Client: I have a nanobody against a CheY-like receiver domain from Ohtaekwangia koreensis.

Target: MSMDKKTILVVDDESINHFIYEKLLNTIGWSNKVYSAYSGSEALEIVKDHCRGLVSMPDLILLDLHMPRMNGFDFIREFKALDCLEGKQDRVVIAVVSSSLDPAEHEKARSLGARHIFSKPLSSDQLESLAEIEFN

Starting nanobody: QVQLQESGGGLVQPGGSLRLSCAASGFTLSSYLMRWYRQAPGEEREFVAFIDPDGGRTNYADSVKGRFTISRDNGKNTLYLQMNSLKPEDTAVYFCVAHAPWEKMSWGQGTQVTVSS

Predicted complex (target, then binder):
């Protein structure tokens, strides 16, 4: 599975969701390089570590919308605006994983560049399908 | 859980040297990305240096490159920052930061470095 070698950035302010993602990846049997961020600001620092030559660019960002201070929409805007990525932001798959059922919020996320929108919790079938679409 | 304690700060003259230590407890340092940040009064926290878990890859802010060296001793569960050719603009509280997969970034309490004649 080509996804097995990809770098994943998980952005969610609740530790339970990071635990769920860890269990999901273990169940599928993937051994991805994963970075966890508990806020939009923390996520931006990890992306900037790539600009510093320290870590690989994320191939996939699993992004919560509703986080304090910097929400998921704000994160996407800031990510897209990072000059140090030299326009390579389009290489990164942004998948929103949200508790929101609001179609207006889903459309907003898409307009900002989210390629996938899922309801929490993300299933193994959904993640495998995303990988097939985006990384095969 | 993860606890980080910086030490080795102090008052030093311009051109002098200091070695900061960051002792880790509650975890094994060898699986963590480690960073130093600093914060001068009234300013935002600033990235200083990075070292990967094996110590094979390091990086530095342009303002300290060539003067500072980050290192780790996984056997002693300790991160270091060797600071040479210190300048007044290096005056700040220095924080070590630990980050591992699936974990929140963990910050130390900080150690004060003052460069003054």
């Amino acid at each position: 599975m080509s996804m097995d070698k990809k770098t994943i950035l998980v952005v969610d302010d609740e530790s339970i969701n990071h635990f769920i993602y860890e269990k999901l990846l273990n169940t599928i049997g993937w051994s991805n390089k994963v970075y966890s961020a508990y806020s939009g600001s923390e996520a931006l620092e990890i992306v900037k570590d790539h600009c510093r030559g320290l870590v690989s660019m994320p191939d996939l960002i699993l992004l919560d919308l509703h986080m304090p201070r910097m929400n998921g929409f704000d994160f996407i805007r800031e990510f897209k605006a990072l000059d140090c990525l030299e326009g390579k932001q389009d290489r990164v798959v942004i998948a929103v994983v949200s508790s929101s059922l609001d179609p207006a919020e889903h459309e907003k996320a898409r307009s900002l560049g989210a390629r996938h929108i899922f309801s929490k919790p993300l299933s193994s079938d959904q993640l495998e399908s995303l990988a097939e679409i985006e990384f095969n | 859980q993860v606890q980080l304690q910086e030490s080795g700060g102090g008052l030093v003259q311009p051109g002098g040297s200091l070695r900061l230590s960051c002792a880790a407890s509650g975890f094994t340092l060898s699986s963590y990305l480690m960073r130093w940040y600093r914060q001068a009064p009234g300013e935002e926290r600033e990235f200083v240096a990075f070292i990967d878990p094996d110590g094979g890859r390091t990086n530095y802010a342009d303002s300290v490159k060539g003067r500072f060296t980050i290192s780790r001793d996984n056997g002693k569960n300790t991160l270091y920052l060797q600071m040479n050719s210190l300048k007044p603009e290096d005056t700040a509280v220095y924080f070590c930061v630990a980050h591992a997969p699936w974990e929140k970034m963990s910050w130390g309490q900080g150690t004060q470095v003052t460069v003054s004649s």

Numbering runs sequentially along each chain, without an antibody scheme. How does the design sit?

Consultant: Everything I say about structure and binding comes from computed predictions, not measurements. The nanobody covers a target helix carrying Glu42, Glu45, Ile46, Asp49 and Arg52. Its CDR1 Arg35 forms a salt bridge with Asp49, and its framework Tyr37 hydrogen-bonds to Glu45. CDR2 meets the target's Gly53–Leu54 loop, while CDR3 reaches the strand from Val34 to Ser36. We compare each variant with the reference, the best design so far.

Client: By your estimate, do Asn59Asp, Lys104Phe and Met105Gly strengthen, weaken or preserve binding? Asn59 hydrogen-bonds to the backbone of target Arg52 and touches Leu54. Lys104 rests on target Tyr38, and Met105 on Glu42.

Consultant: They weaken it, by this estimate. No reliable pose emerges. Glycine removes a packing side chain and may loosen CDR3, but any of the mutations could be responsible.

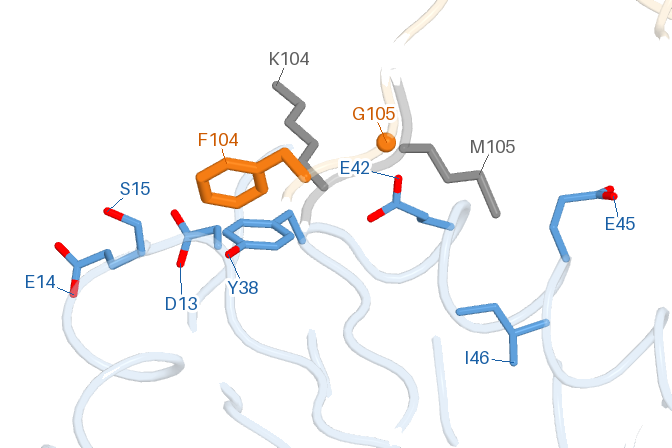
Lys104Phe and Met105Gly overlaid on the reference pose near target Tyr38 and Glu42, with old side chains gray, new ones orange and target residues blue. Each close-up shows one of several predicted models, with close polar atoms joined by dashes; the text follows the consensus of the predictions, so the two can differ.

Client: How do Leu33Gln and Arg57Tyr affect recognition? Leu33 grazes target Tyr35, and Arg57 hydrogen-bonds to the backbone of target Gly53.

Consultant: Predicted recognition suffers, and the placement becomes uncertain. A rigid tyrosine may fit beside that loop less easily than a flexible arginine.

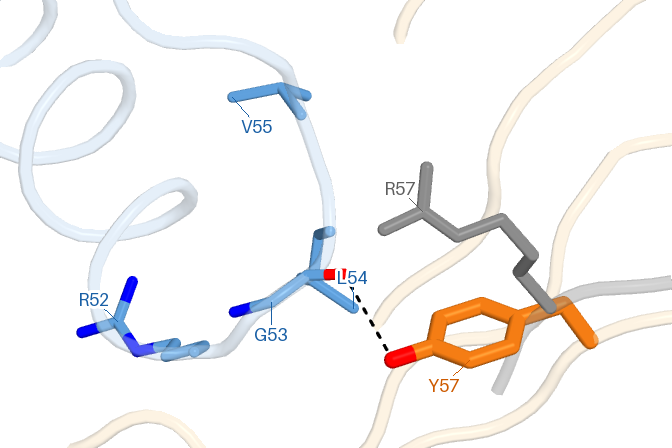
Arg57Tyr beside target Arg52, Gly53 and Leu54.

Client: Do Arg35Leu and Phe50Leu reduce affinity? Arg35 pairs with target Asp49, and Phe50 in CDR2 lies against target Leu54.

Consultant: Yes, predicted affinity decreases, with no dependable pose. Leucine cannot form the salt bridge, a plausible cost, though Phe50Leu may contribute.

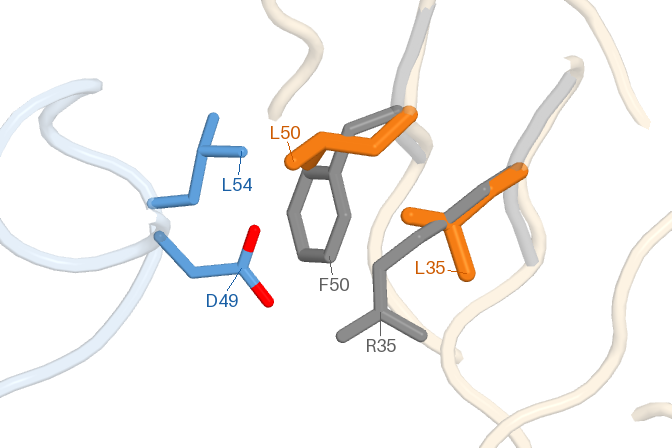
Arg35Leu and Phe50Leu overlaid on the reference pose near target Asp49 and Leu54.

Client: Should Leu33Ile, Asn59Ser and Lys104Leu go into affinity maturation? The old residues respectively brush target Tyr35, bond to the Arg52 backbone and lean on Tyr38.

Consultant: No; they are predicted to undermine binding. The model finds no convincing arrangement. Removing a positive charge near the target's acidic Asp13 and Glu42 could be part of the reason.

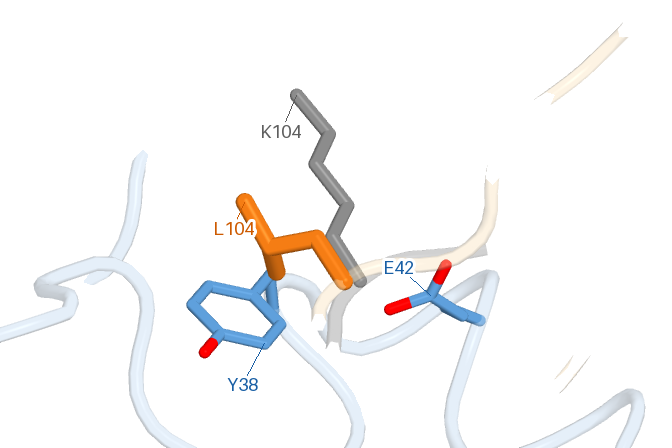
Lys104Leu overlaid on the reference pose near target Tyr38 and Glu42.

Client: Do Phe50Val and Met105Phe improve recognition? Phe50 contacts target Leu54, while Met105 lies against target Glu42 and makes a backbone hydrogen bond to it.

Consultant: Yes, predicted recognition improves greatly, and this becomes the reference. Val50 still touches Leu54. Phe105 keeps the Glu42 contacts and extends to Glu45 and Ile46, so its ring probably covers the helix's nonpolar surface more fully. Elsewhere, binder Asp52 reaches Leu54, and binder Arg35 comes near the like-charged target Arg52. The two mutations' contributions cannot be separated.

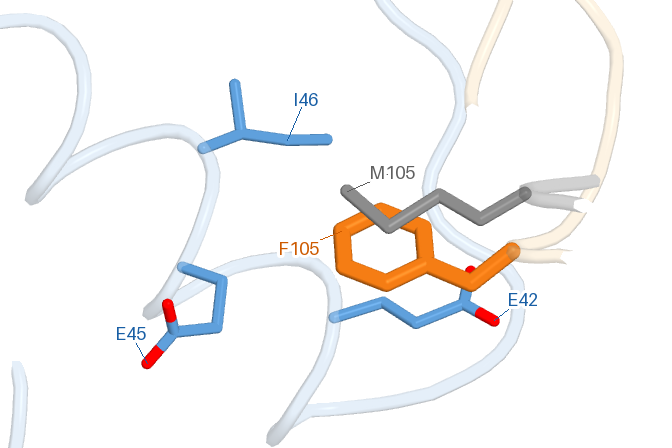
Met105Phe against target Glu42, Glu45 and Ile46.

Client: I'm planning Glu103Asp and Lys104Arg. Glu103 only skims target Ser36 and Tyr38, and Lys104 rests on Tyr38. What happens to binding?

Consultant: Predicted binding stays about level, so the reference stands. Both mutations preserve charge and keep the same contacts, which probably explains it.

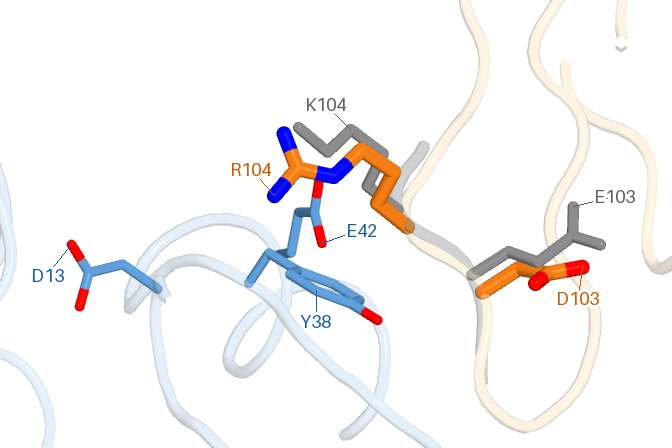
Glu103Asp and Lys104Arg near target Asp13, Tyr38 and Glu42.

Client: What is your estimate for Leu33Asp with Asn59Asp? Leu33 now grazes target Asp49, Leu54 and Val55. Asn59 touches target Arg52 and bonds to its backbone.

Consultant: Binding weakens sharply, by this estimate. Asp33 finds no steady partner. Asp59 still touches Arg52 but loses the hydrogen bond, as expected without asparagine's donor group. Binder Asp52 also leaves Leu54. These losses may matter in this particular design.

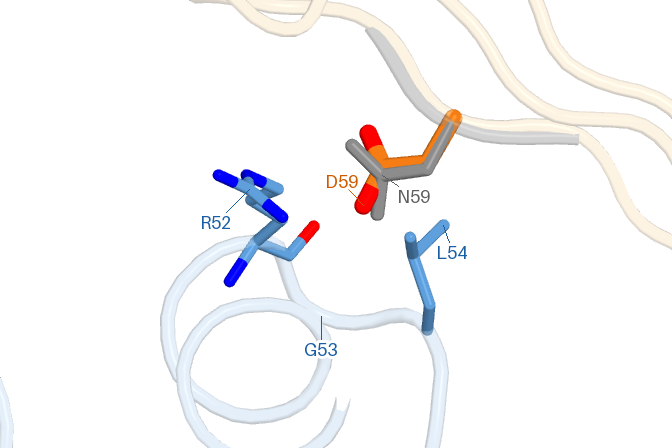
Asn59Asp near target Arg52, Gly53 and Leu54, with the old binder overlaid on the new pose.

Client: Help me understand the effect of Arg57Lys, Thr58Ile and Lys104Arg. Arg57 bonds to the target's Gly53 backbone and touches Leu54, Thr58 has no steady partner, and Lys104 contacts target Tyr38.

Consultant: Predicted recognition improves, and all three enter the reference. Lys57 keeps Leu54 but drops the hydrogen bond, Ile58 just reaches Leu54, and Arg104 stays on Tyr38. The contacts offer no clear explanation for the gain.

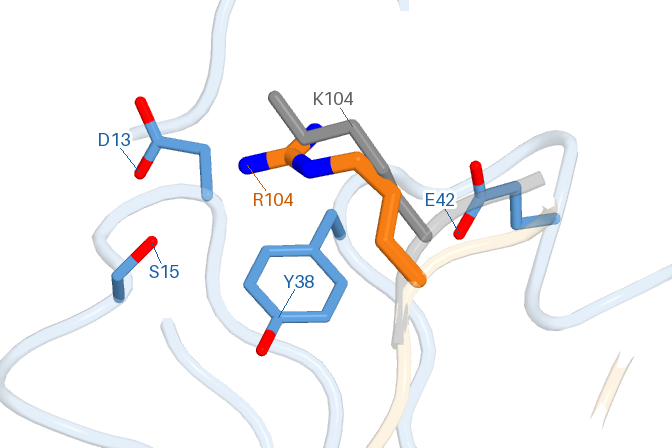
Lys104Arg near target Asp13, Ser15, Tyr38 and Glu42.

Client: Do Leu33Asp, Asn59Asp and Trp102Lys reduce affinity? Leu33 and Asn59 sit as before, and Trp102 in CDR3 nestles against target Tyr21, Glu22, Leu25 and Val34.

Consultant: No, predicted affinity increases, making this the reference. Lys102 touches the target only lightly, but binder Pro101 now meets Tyr35 and forms a backbone-to-backbone hydrogen bond with Ser36, replacing binder His99's bond there. Arg104 gains a bond to target Ser15. Asp33 contacts Leu54 despite the like-charged Asp49 nearby, and Asp59 touches Arg52.

Removing the bulky tryptophan may let CDR3 settle against the strand. The same aspartates fared badly earlier, but positions 57, 58 and 104 have changed too, so Lys102 cannot take sole credit.

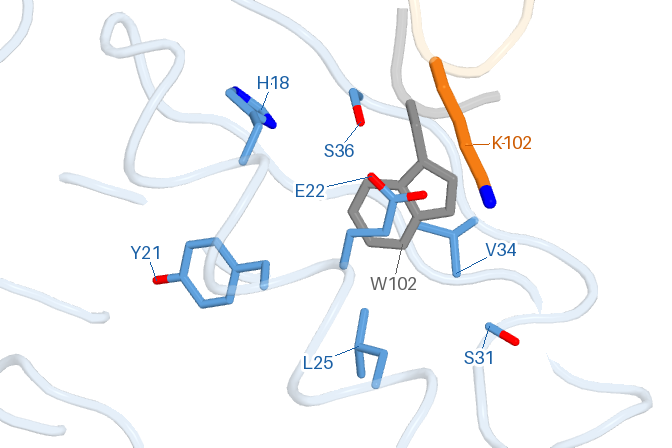
Trp102Lys near target Tyr21, Glu22, Leu25 and Val34.

Client: Should Arg35Lys, Val50Tyr and Phe105Tyr go into maturation? Arg35 pairs with target Asp49, Val50 contacts target Arg52 and Leu54, and Phe105 covers Glu42, Glu45 and Ile46.

Consultant: No; they are predicted to undermine binding badly, leaving no trustworthy pose. Lysine keeps the charge but lacks arginine's reach and forked tip, and either tyrosine might crowd the interface.

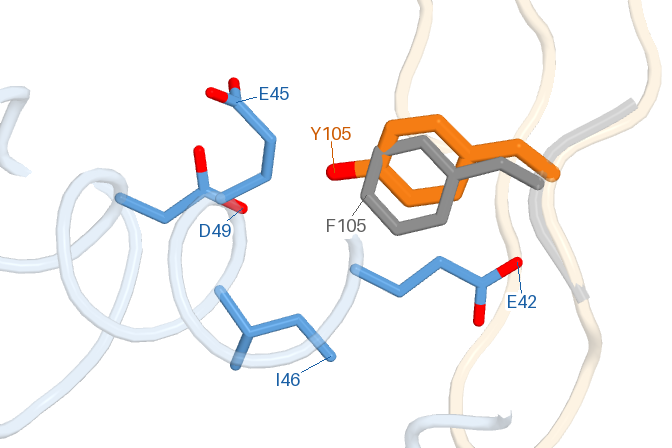
Phe105Tyr overlaid on the reference pose near target Glu42, Glu45, Ile46 and Asp49.

Client: Do Asp33Asn, Pro101Leu and Phe105Trp improve recognition? Asp33 touches target Leu54, Pro101 sits on Tyr35 and bonds to Ser36, and Phe105 spans the target helix.

Consultant: No, predicted recognition worsens greatly. Leu101 keeps proline's contacts, but Asn33 only brushes Leu54, and Trp105 loses Ile46 and the backbone bond to Glu42. The larger ring may fit poorly. A new salt bridge from binder Asp59 to target Arg52 does not rescue the variant.

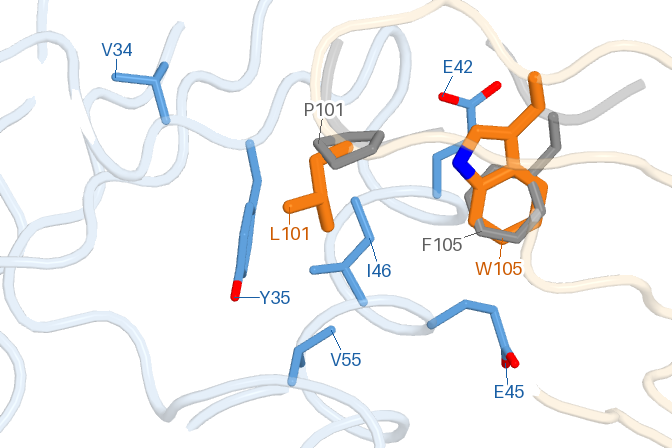
Pro101Leu and Phe105Trp near target Tyr35, Glu42, Glu45 and Ile46.

Client: Suppose I introduce Lys57Leu, Pro101Glu and Arg104Leu. Lys57 now skims target Gly53 and Leu54, Pro101 lies along the target strand, and Arg104 engages Ser15 and Tyr38. What happens?

Consultant: Predicted binding decreases steeply, and no pose is credible. The variant removes positive charges and adds a negative one against a rather acidic surface. Leu104 also cannot make the side-chain bond to Ser15.

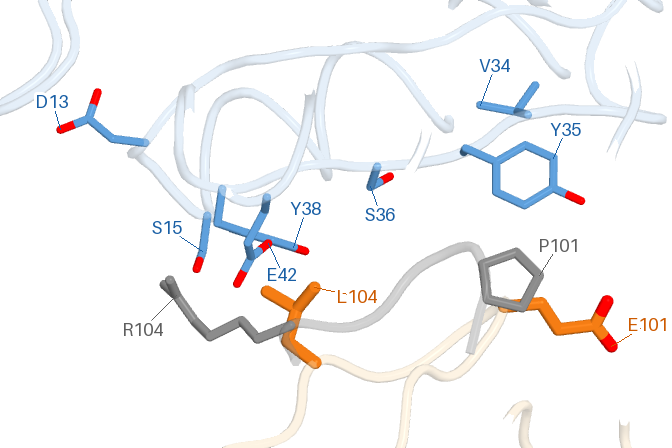
Pro101Glu and Arg104Leu overlaid on the reference pose near target Ser15, Tyr35, Ser36 and Tyr38.

Client: Would Lys57Tyr and His99Ser strengthen, weaken or preserve binding? Lys57 lightly touches the target's Gly53–Leu54 loop, and His99 rests against target Ile46.

Consultant: They weaken it greatly, by this estimate. As with the earlier Tyr57 variant, the placement is unresolved. Serine may also be too small to cover Ile46.

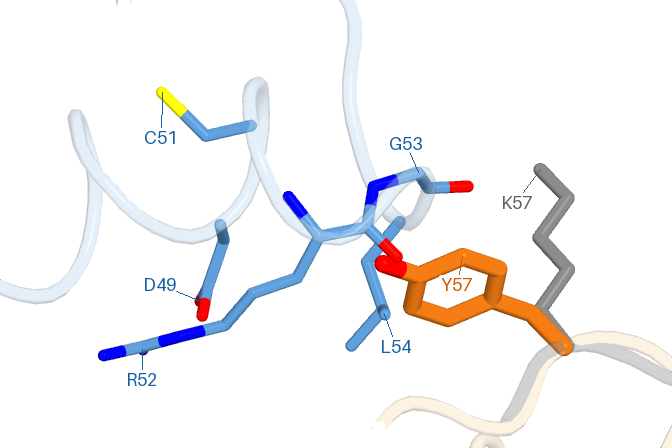
Lys57Tyr overlaid on the reference pose near target Arg52, Gly53 and Leu54.

Client: What do Asp33Thr, Asp59Tyr and Arg104Phe do to recognition? The old residues contact target Leu54, Arg52, and Ser15 with Tyr38, respectively.

Consultant: Predicted recognition suffers badly, with no reliable pose to inspect. Every variant with leucine or phenylalanine at 104 has fared this way or at least lost ground, suggesting that a nonpolar group is insufficient there, although other mutations always accompany it.

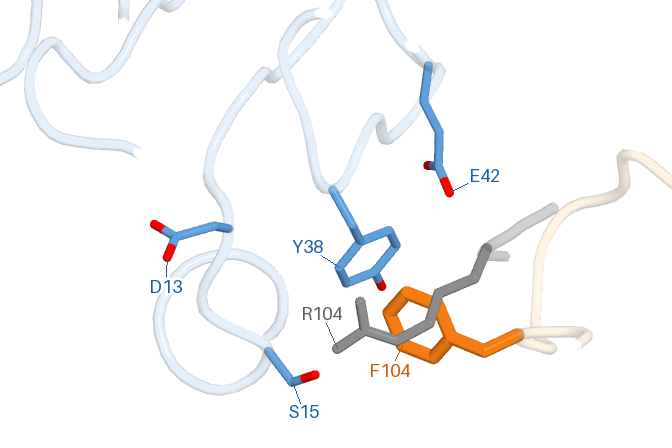
Arg104Phe overlaid on the reference pose near target Asp13, Ser15, Tyr38 and Glu42.

Client: Do Asp33Arg, Val50Tyr and Pro101Val reduce affinity? Asp33 lies on target Leu54 near Asp49, Val50 touches Arg52 and Leu54, and Pro101 meets Tyr35 and Ser36.

Consultant: Yes, predicted affinity falls a long way. Arg33 forms no salt bridge with Asp49 and makes only glancing contacts. Tyr50 keeps Leu54 but loses Arg52. Val101 preserves the strand contacts, so any cost there might come from losing proline's rigidity.

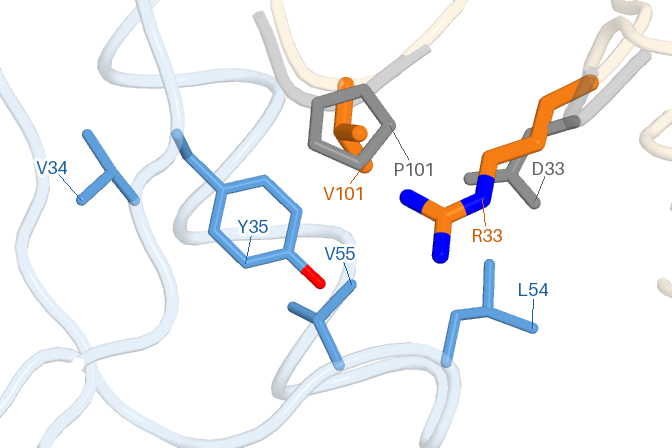
Asp33Arg and Pro101Val near target Val34, Tyr35, Leu54 and Val55.

Client: Should Val50Leu, Asp59Asn and Arg104Asn go into maturation? Val50 contacts target Arg52 and Leu54, Asp59 touches Arg52, and Arg104 bonds to Ser15 while resting on Tyr38.

Consultant: No; they are expected to undermine binding. Leu50 keeps valine's partners, Asn59 regains the Arg52 backbone bond, and binder Lys57 bonds to the Leu54 backbone. However, the shorter, neutral Asn104 retains Tyr38 without reaching Ser15, which may outweigh those gains.

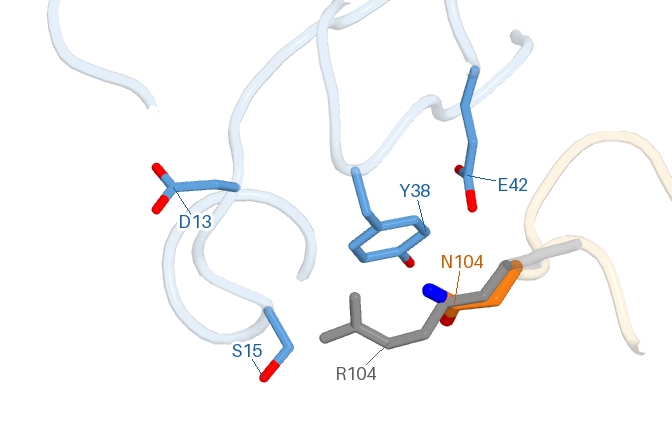
Arg104Asn near target Asp13, Ser15, Tyr38 and Glu42.

Client: Do Asp59Asn and His99Leu improve recognition? Asp59 lies against target Arg52, and His99 against target Ile46.

Consultant: No, predicted recognition is much worse. Asn59 again bonds to the Arg52 backbone, and Leu99 still touches Ile46. Yet CDR3 loses its hydrogen bonds to target Ser36, Ser15 and Glu42, while gaining one to Val34. I infer that histidine helps position the loop.

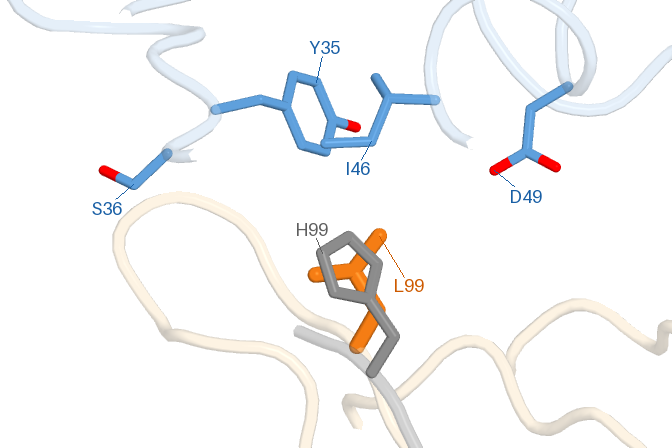
His99Leu near target Tyr35, Ser36, Ile46 and Asp49.

Client: I'm considering Val50Thr, Asp59Thr and Phe105Trp. Val50 and Asp59 both touch target Arg52, and Phe105 covers Glu42, Glu45 and Ile46. What happens to binding?

Consultant: Predicted binding decreases greatly. Thr50 loses Arg52, and Thr59 only grazes it. Trp105 keeps the Glu42 backbone bond this time but again misses Ile46, which binder His99 also leaves. Poorer coverage of the helix is a likely cause.

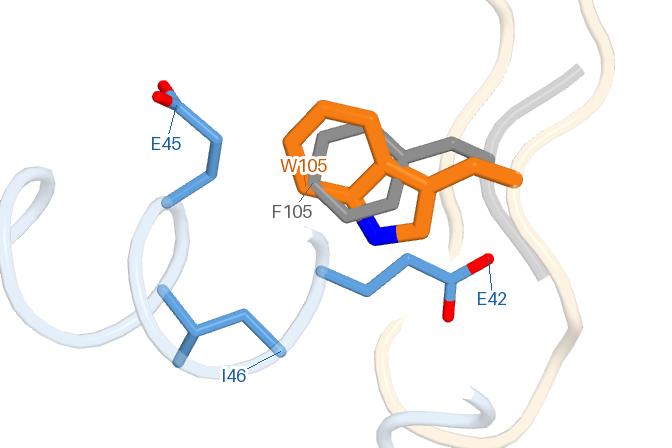
Phe105Trp beside target Glu42, Glu45 and Ile46.

Client: Which design comes out best overall?

Consultant: The one carrying Leu33Asp, Phe50Val, Arg57Lys, Thr58Ile, Asn59Asp, Trp102Lys, Lys104Arg and Met105Phe. It is predicted to bind far better than the start, with a confidently modelled interface.

Final nanobody: QVQLQESGGGLVQPGGSLRLSCAASGFTLSSYDMRWYRQAPGEEREFVAVIDPDGGKIDYADSVKGRFTISRDNGKNTLYLQMNSLKPEDTAVYFCVAHAPKERFSWGQGTQVTVSS

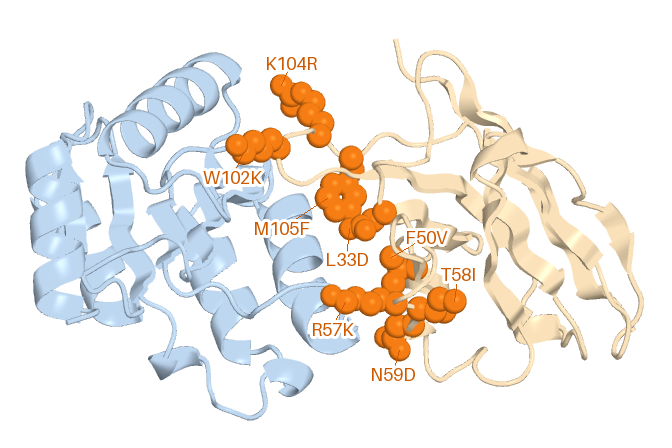
The final complex, with the target pale blue, the binder pale orange and side chains that differ from the start as orange spheres.

Client: So what does this target want from a binder?

Consultant: The predictions favor close coverage of its helix: binder Phe105 across Glu42, Glu45 and Ile46, His99 against Ile46, Arg35 paired with Asp49, and Tyr37 bonded to Glu45. Around target Arg52 and Leu54, they favor a compact, nonpolar Val50, supported by Phe47, Asp33 and Asp59, though those aspartates are favorable only in some designs. In CDR3, they favor Pro101 along target Tyr35 and Ser36, and a long, positive side chain at 104, with arginine reaching Ser15 over Tyr38. A large aromatic at 102 appears unnecessary.

They disfavor tyrosine at 50 or 57, tryptophan at 105, uncharged residues at 104, and replacing Arg35, His99 or Pro101. Because mutations always come in groups here, each of these single-position preferences remains an inference.